The binder, an antibody Fv, covers a largely helical surface of translation initiation factor IF-3 from an uncultured Oscillibacter species. A nonpolar patch lies between two helices, bordered by a loop and by charged and polar side chains. All structures and binding effects described here come from computation, not experiment.

Target: MNYGKFRFEQSKREKEARKNQHVVEIKEIRMSPGIDIGDFNTKLKNAQKFIAEGNRVKVSVRFRGREMAHTDIGRTLLKRFAEQCAETAALDKDAKLEGRMMSIFLSPKTGK

Starting design: VH: QVQLQQSGPELVRPGASVKMSCKASGYISDEAPFHWVKQRPGQALEWIGMIRLSSGSTTLNQKFRGKATLNVDKSSNTAYMQLSSLTSEDSAVYYCARRMVLSNYWGQGTTLTVSS VL: DIQMTQSPASLSASVGETVTITCRASENIKTLLTWYQQKQGKSPQLLVYNASDLDEGVPSRFSGSGSGTQFSLKINSLQPEDFGGYFCQHTEGNRATFGGGTKLEVK

The two are predicted to dock like this:
Amino acid sequence: MNYGKFRFEQSKREKEARKNQHVVEIKEIRMSPGIDIGDFNTKLKNAQKFIAEGNRVKVSVRFRGREMAHTDIGRTLLKRFAEQCAETAALDKDAKLEGRMMSIFLSPKTGK
Amino acid sequence: QVQLQQSGPELVRPGASVKMSCKASGYISDEAPFHWVKQRPGQALEWIGMIRLSSGSTTLNQKFRGKATLNVDKSSNTAYMQLSSLTSEDSAVYYCARRMVLSNYWGQGTTLTVSS
Amino acid sequence: DIQMTQSPASLSASVGETVTITCRASENIKTLLTWYQQKQGKSPQLLVYNASDLDEGVPSRFSGSGSGTQFSLKINSLQPEDFGGYFCQHTEGNRATFGGGTKLEVK
């Protein structure tokens, strides 16, 4: 047996095994509390694409300055985002404000 | 609490230019763009374009290239639209709008009359 | 560019009747469609977003439906305050497109 050929075939098998591993990634989508409806719709399409690819999606609202007095806007916005993804995604965690960021997590639904 | 106050009515002659304004007051993210919309009497709404307050970045409807010019003043939260080479076809009500997911804000409209 | 075709352009109806207004998109827009009401001499007011979701405070006699390229706004049991203009709109990214509008008049 040629040792060089054996090493090459072993390396090839290891590379293909790594290639076939599925890695669940967390994709992040950020928006402002005053996001325009057109921009919101684009971010929805992106989130739905990531979910269809098997990824978990972190959706965040970032507050700046005076916007911190209106964090209820962020909670409502994230609720609507989750509702519009509900056909294909489950809400993993309720909206949580940490510093200046309010976030939820969406995961692909299983069994469909 | 959020309001968009537009400048008053304009009566102008054909061939002139006009500049109208839209001032935002109350809570507003500077990332939200100003949209401009034309409506002739008894006709549909027609989207002119938008401008982002934060960057001055614009997108125009092809039909309004060379007709409309959009600008913003960040310090006063005011958007401006200039219409050039006016004709009777430019006679309309012009609205500014900031359309957020949770709220739609429209100005009261600026009536432009182009008359000889 | 996406085109929105709205019909009918005008519609006469009586109080208590049920009416339906339609919009067709030139390509698949999923559910990214908004309905507005516009009273004579006033700026537009939001009725329905995401094709079928009523804005806060909108009476339940209004309903939106559809996805893809075909959309409808239905008004059950018309009230006097429902007469006026109705417009659909598609919005995505930096651009917006309006339908041609429907004038709903009392008969």

Numbering is sequential along each chain. Binder residues are marked VH or VL, and unmarked residues belong to the target. At the start, VH CDR-H3 lies against Ile37, Phe40 and Leu77, while VL meets Asn41, Lys45, Arg80 and Gln84. Each mutant is compared with the parent sequence, the best design so far.

## Mutant 1: VH P33Y

VH P33Y neither helps nor hurts predicted binding. In CDR-H1, tyrosine rests against Asp36 as proline does, and the larger ring finds no new partner. VH Arg99 gains contact with Asp36, while VH Val101 loses its backbone hydrogen bond to Ile35.

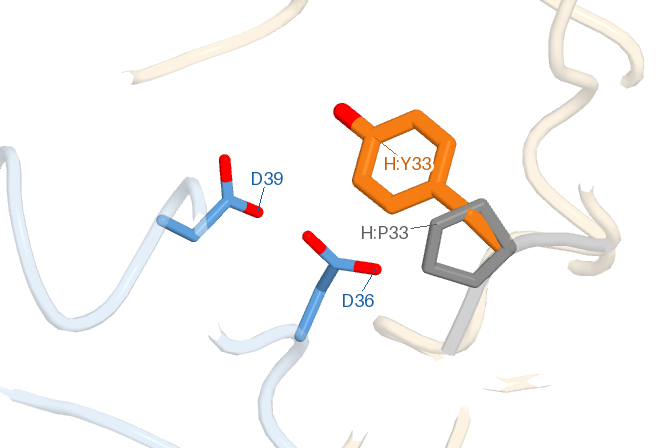
VH P33Y near Asp36 and Asp39, with the old side chain gray, the new one orange and target residues blue. Here and below, any dashes link polar atoms that lie close in one sampled model; the text counts only contacts that most of the models share.

## Mutant 2: VH H35S + M100K

VH H35S + M100K gives a predicted loss of affinity. Serine in CDR-H1 does not keep the histidine's hydrogen bond to Asp36, probably because it is too short. Lysine in CDR-H3 retains the methionine's contact with Gly34 but forms no salt bridge. Either edit could be responsible.

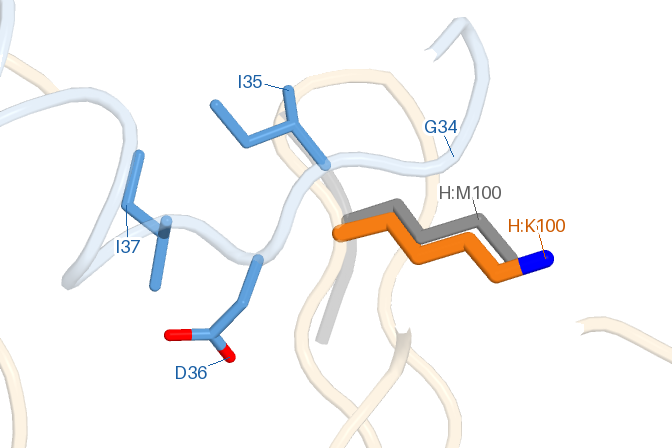
VH M100K with Gly34, Ile35, Asp36 and Ile37.

## Mutant 3: VL D53F

Next to the parent sequence, the VL D53F mutant is predicted to bind better. The CDR-L2 aspartate has no stable target contact, whereas phenylalanine lies against Gln84. The added contact surface, and perhaps the removal of a negative charge near Glu83, may explain the gain. This mutant becomes the parent sequence.

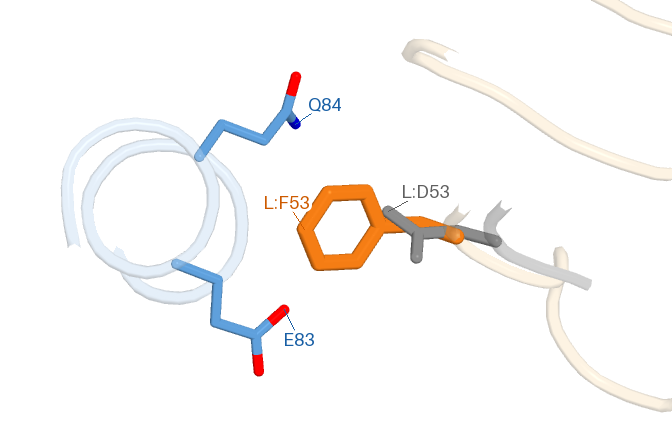
VL D53F beside Glu83 and Gln84.

## Mutant 4: VL D55E + T91D

The modelled complex with VL D55E + T91D is far weaker than that of the parent sequence. In CDR-L2, glutamate loses the aspartate's salt bridge to Arg80. In CDR-L3, aspartate only grazes Ile37, and the backbone hydrogen bond to Asn41 disappears. VH also loses bonds to Asp36, Ile37 and Asp39, although VH Arg52 now pairs with Asp36. A charge beside nonpolar Ile37 may contribute to this broad disruption.

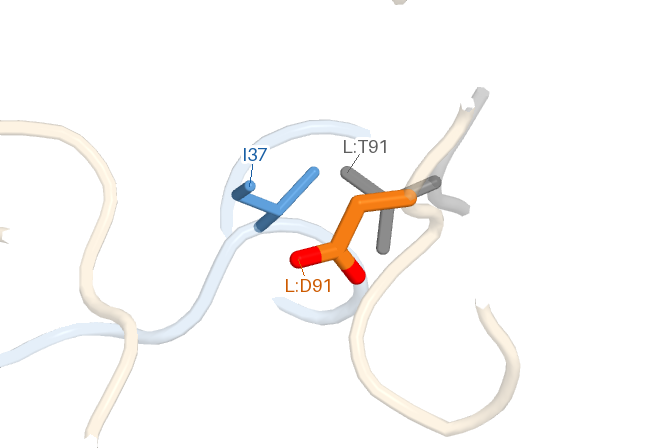
VL T91D near Ile37, with the old binder overlaid on the new pose.

## Mutant 5: VH L102N + VL L32Q

With VH L102N + VL L32Q, predicted affinity is lost. VH Leu102 in CDR-H3 spans Ile73, Thr76, Leu77 and Arg80; asparagine keeps the Thr76 contact and hydrogen-bonds to the Ile73 backbone. Glutamine in CDR-L1 stays against Asn41 and adds a bond to its backbone. The new polar bonds apparently do not make up for the two leucines.

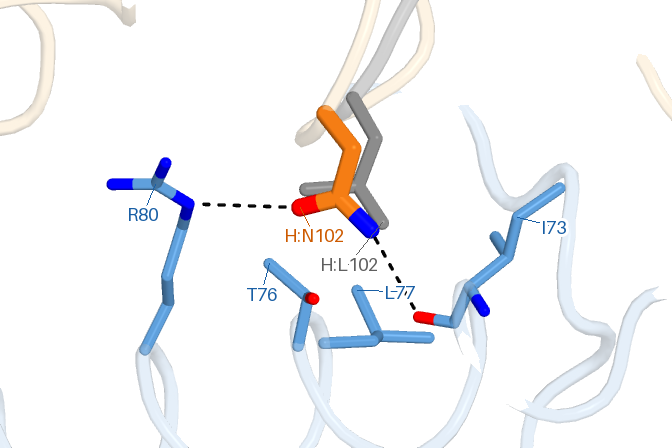
VH L102N with Ile73, Thr76, Leu77 and Arg80.

## Mutant 6: VH L102T

VH L102T leaves predicted binding about the same. Threonine gives up Arg80 but still touches Ile73, Thr76 and Leu77, and VH Tyr27 gains contact with His70. A smaller, partly polar side chain seems sufficient here. The parent sequence keeps leucine.

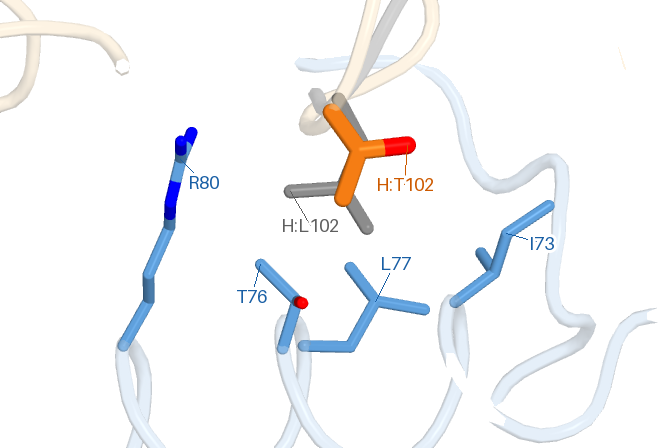
VH L102T with Ile73, Thr76, Leu77 and Arg80.

## Mutant 7: VH R99Y

VH R99Y results in a predicted affinity loss. This CDR-H3 position keeps both its backbone hydrogen bond and its packing with Ile37. VL Thr91 loses contact with Ile37 but gains a hydrogen bond to Asn41, and VL Lys30 reaches Lys45. These shifts do not clearly explain the result.

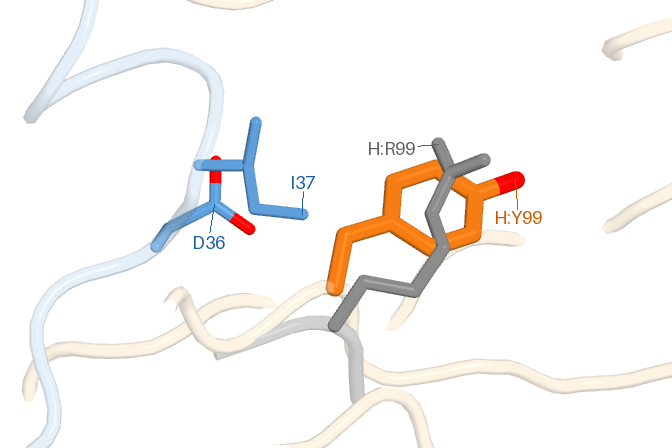
VH R99Y near Asp36 and Ile37.

## Mutant 8: VH R99K

Compared with the parent sequence, the VH R99K mutant is expected to bind worse. Lysine keeps the backbone bond to Ile37 but no longer packs against that residue, and VH Tyr27 loses its hold on Glu67. Positive charge alone thus appears not to reproduce the contribution of arginine.

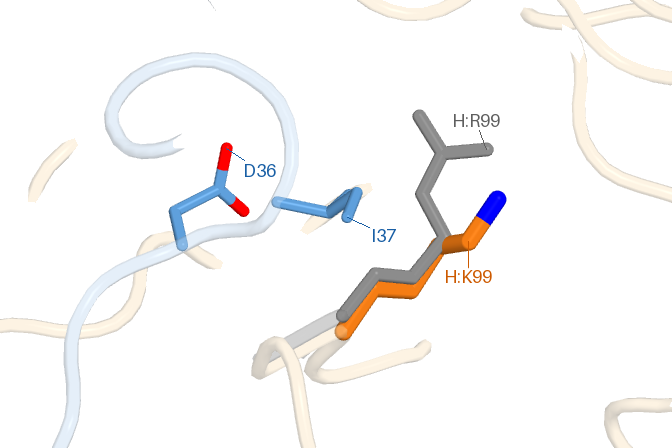
VH R99K near Asp36 and Ile37.

## Mutant 9: VH D30M

The VH D30M complex is predicted to be about as tight as that of the parent sequence. The CDR-H1 aspartate forms a salt bridge with Arg64, whereas methionine makes no lasting contact. The bridge seems to contribute little, as is common for ion pairs exposed to water. The edit is not retained.

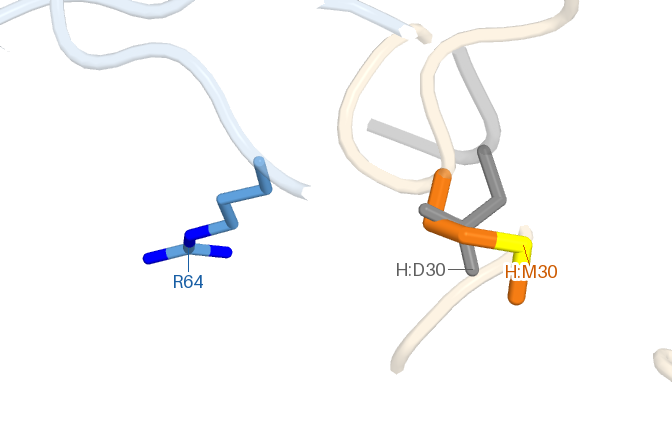
VH D30M near Arg64.

## Mutant 10: VH L102A + VL F53Y

As a result of VH L102A + VL F53Y, predicted affinity falls. Alanine reaches only Thr76, abandoning Ile73, Leu77 and Arg80, and the VL ring shifts its contact from Gln84 to Glu83. Lost nonpolar packing is a plausible cause, though the edits are not separated.

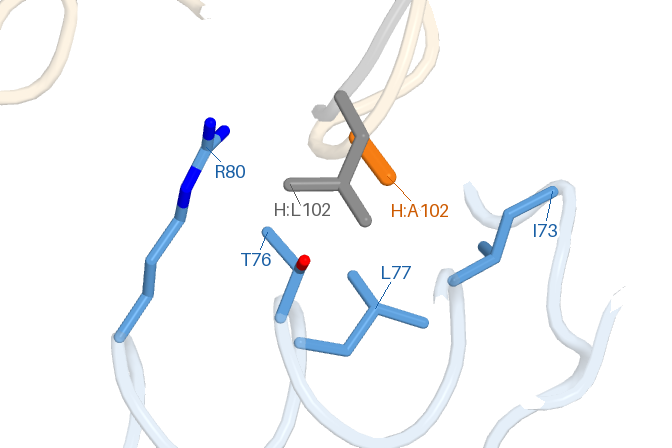
VH L102A with Ile73, Thr76, Leu77 and Arg80.

## Mutant 11: VH M100L + V101E

VH M100L + V101E hurts predicted binding. Leucine preserves the Gly34 contact. VH Val101 sits among Ile35, Ile37, Phe40 and Leu77; glutamate keeps its backbone bonds and adds a salt bridge to Arg80, but stops packing against the isoleucines. VL Thr91 also leaves Ile37. Placing a carboxylate in this nonpolar patch may cost more than is returned by the bridge and by another between VH Glu31 and Arg64.

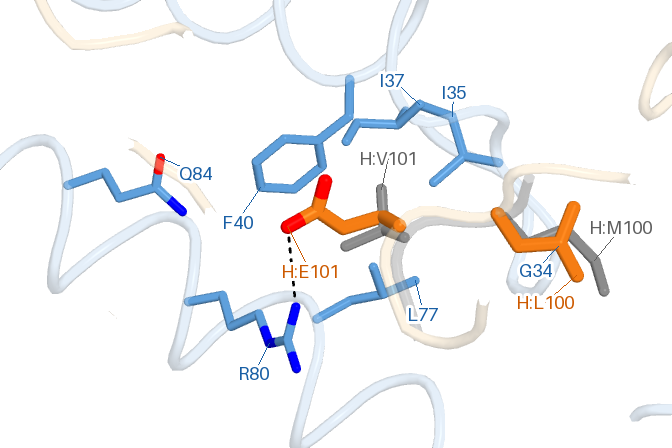
VH M100L + V101E with Gly34, Ile35, Ile37, Phe40, Leu77, Arg80 and Gln84.

## Mutant 12: VL Y49W

VL Y49W brings a predicted drop in affinity. The framework tyrosine contacts Arg80 and Gln84 and hydrogen-bonds to Arg80. Tryptophan keeps both contacts and reaches Phe40, but loses the bond. The tyrosine hydroxyl appears more useful than a larger ring.

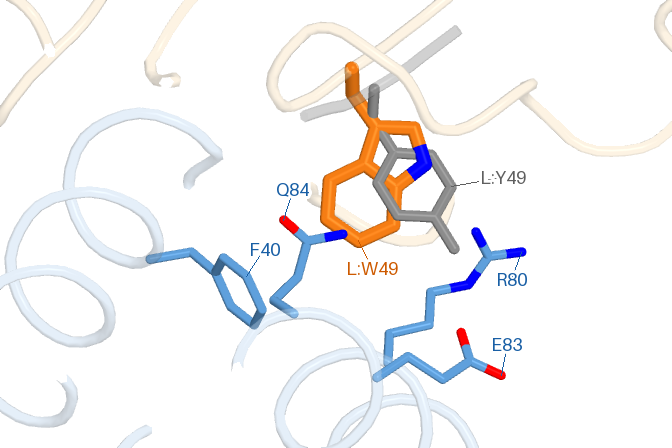
VL Y49W with Phe40, Arg80, Glu83 and Gln84.

## Mutant 13: VH R52G + V101Y

Next to the parent sequence, the VH R52G + V101Y mutant is predicted to bind far worse. Glycine removes the CDR-H2 salt bridge to Asp39. Tyrosine stays in the nonpolar patch and hydrogen-bonds to Gln84, but gives up packing with Ile35 and the backbone bond to Arg80. The missing bridge, the bulky ring or both may be responsible.

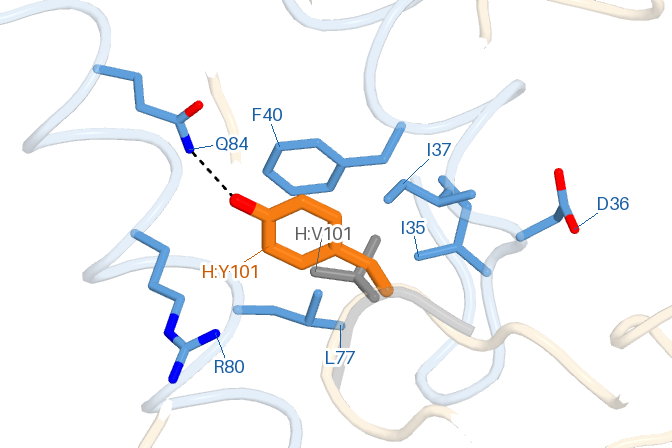
VH V101Y with Ile35, Asp36, Ile37, Phe40, Leu77, Arg80 and Gln84.

## Mutant 14: VH E31L + R99K

The modelled complex with VH E31L + R99K is less tight than that of the parent sequence. Leucine in CDR-H1 loses the glutamate's hydrogen bond to Ser32. Lysine keeps the arginine's Ile37 contacts this time, but VH Tyr27 again loses its bond to Glu67, while gaining contact with His70. Since VH R99K is unfavorable alone, the effect of VH E31L is unclear.

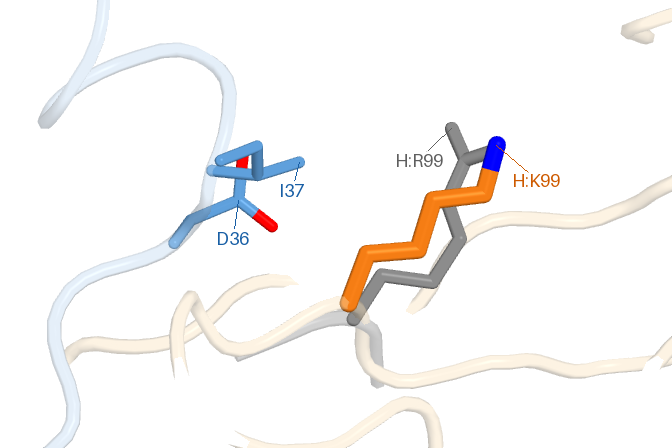
VH R99K near Asp36 and Ile37.

## Mutant 15: VH L102I + VL L32I

With VH L102I + VL L32I, predicted affinity declines. The VH isoleucine loses Arg80, and the VL isoleucine scarcely reaches Asn41. VL Thr91 trades its Ile37 contact for a hydrogen bond to Asn41. Threonine at VH 102 is tolerated with the same partners as isoleucine, which points tentatively to the VL edit.

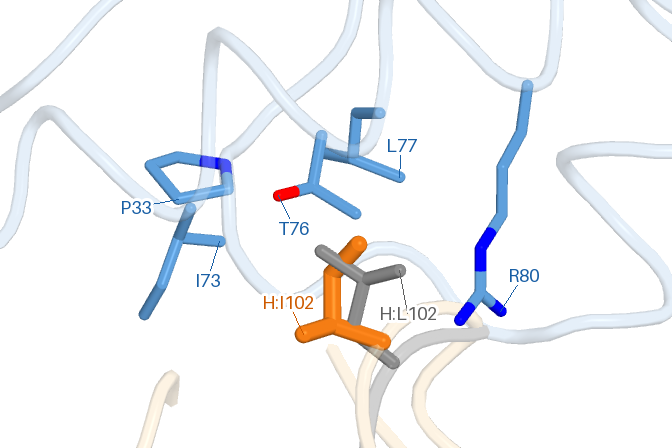
VH L102I with the target's Pro33, Ile73, Thr76, Leu77 and Arg80.

## Mutant 16: VH R99L + VL T91L

VH R99L + VL T91L helps predicted binding. VH Leu99 retains only the backbone bond to Ile37. VL Leu91 keeps the threonine's Ile37 contact and backbone bond to Asn41, and extends to Gly38. VH Glu31 now touches Ser32 without a hydrogen bond. Better nonpolar coverage of Ile37 and Gly38 may explain the gain, but neither edit is tested alone. Both enter the parent sequence.

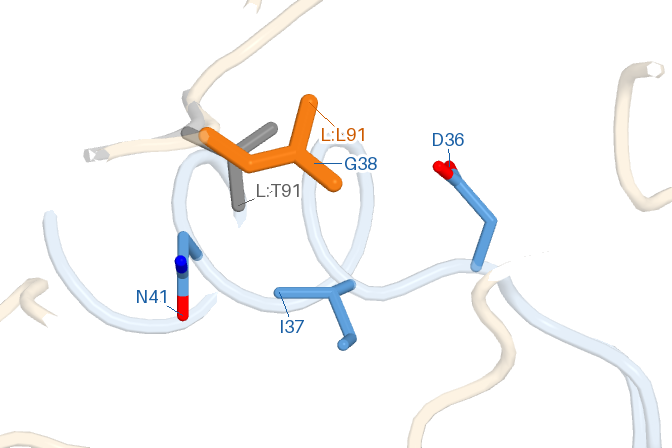
VL T91L with Asp36, Ile37, Gly38 and Asn41.

## Mutant 17: VH P33V + V101P

VH P33V + V101P yields a predicted affinity gain. VH Val33 keeps the Asp36 contact. VH Pro101, lacking an amide hydrogen, loses the backbone bond to Ile35 but preserves the nonpolar contacts and the backbone bond to Arg80. Hydrogen bonds form from VH Glu31 to Ser32 and from VH Arg98 to the Gly34 backbone. Proline may stiffen CDR-H3 in a suitable shape, although credit belongs to the pair. Both edits are carried forward.

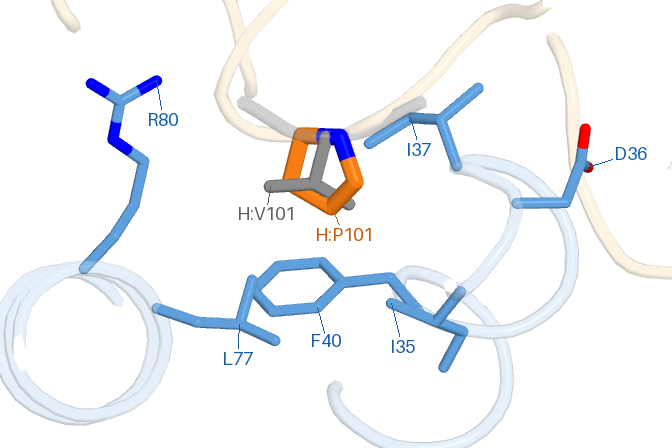
VH V101P with Ile35, Asp36, Ile37, Phe40, Leu77 and Arg80.

## Mutant 18: VH L99R + P101V

Relative to the parent sequence, the VH L99R + P101V mutant is expected to bind worse. The restored arginine touches Ile37 and forms a salt bridge with Asp36, and VL Asn94 bonds to Asp36 and Asp39. However, valine lacks the proline's Ile35 contact, VL Leu91 loses Gly38 and its bond to Asn41, and VL Glu92 loses its bridge to Lys45. These losses seem to outweigh the new polar contacts.

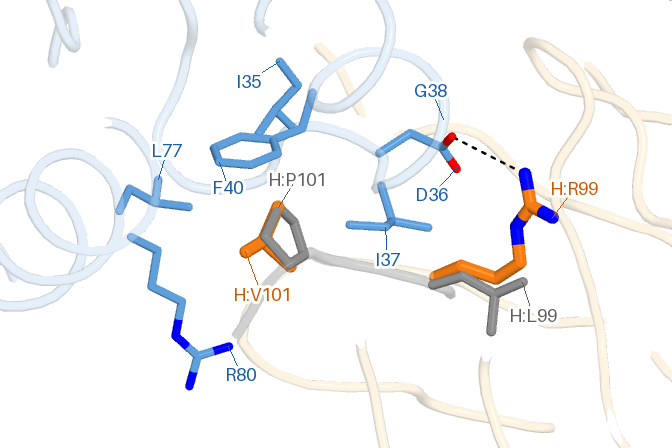
VH L99R + P101V with Ile35, Asp36, Ile37, Gly38, Phe40, Leu77 and Arg80.

## Final design and target preferences

The best design is mutant 17, carrying VH P33V + R99L + V101P and VL D53F + T91L. It is predicted to bind far better than the starting design, with a confidently modelled interface.

Final design: VH: QVQLQQSGPELVRPGASVKMSCKASGYISDEAVFHWVKQRPGQALEWIGMIRLSSGSTTLNQKFRGKATLNVDKSSNTAYMQLSSLTSEDSAVYYCARLMPLSNYWGQGTTLTVSS VL: DIQMTQSPASLSASVGETVTITCRASENIKTLLTWYQQKQGKSPQLLVYNASFLDEGVPSRFSGSGSGTQFSLKINSLQPEDFGGYFCQHLEGNRATFGGGTKLEVK

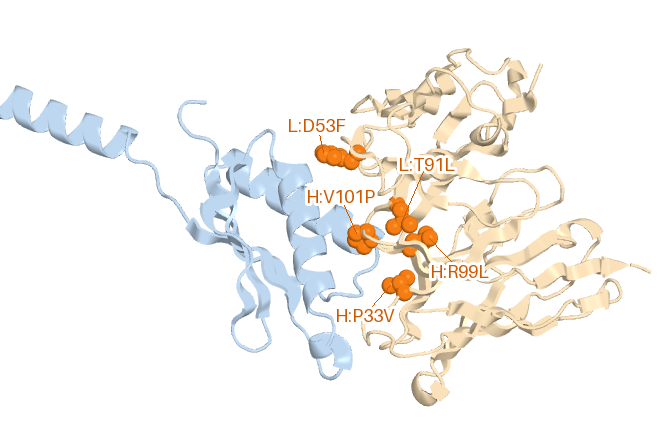
The final complex, with the target pale blue, the binder pale orange and side chains that differ from the start as orange spheres.

The predictions favor compact, nonpolar side chains over Ile35, Ile37, Phe40 and Leu77, with proline at VH 101 and leucine or threonine at VH 102. Leucines at VH 99 and VL 91 are favored as a pair around Ile37 and Gly38, and phenylalanine at VL 53 suits the surface at Gln84.

Around this core, the favored designs keep VL Tyr49 bonded to Arg80, VH His35 to Asp36 and VH Arg52 to Asp39, with VL Leu32 against Asn41. Of these, only the tyrosine is tested alone. The salt bridge to Arg64 appears dispensable.

The predictions disfavor tryptophan at VL 49 and lysine or tyrosine at VH 99. Less certainly, because they appear only in combinations, they also disfavor acidic residues at VH 101 or VL 91, tyrosine at VH 101, and alanine or asparagine at VH 102. On this surface, added hydrogen bonds and salt bridges generally do not compensate for lost nonpolar packing.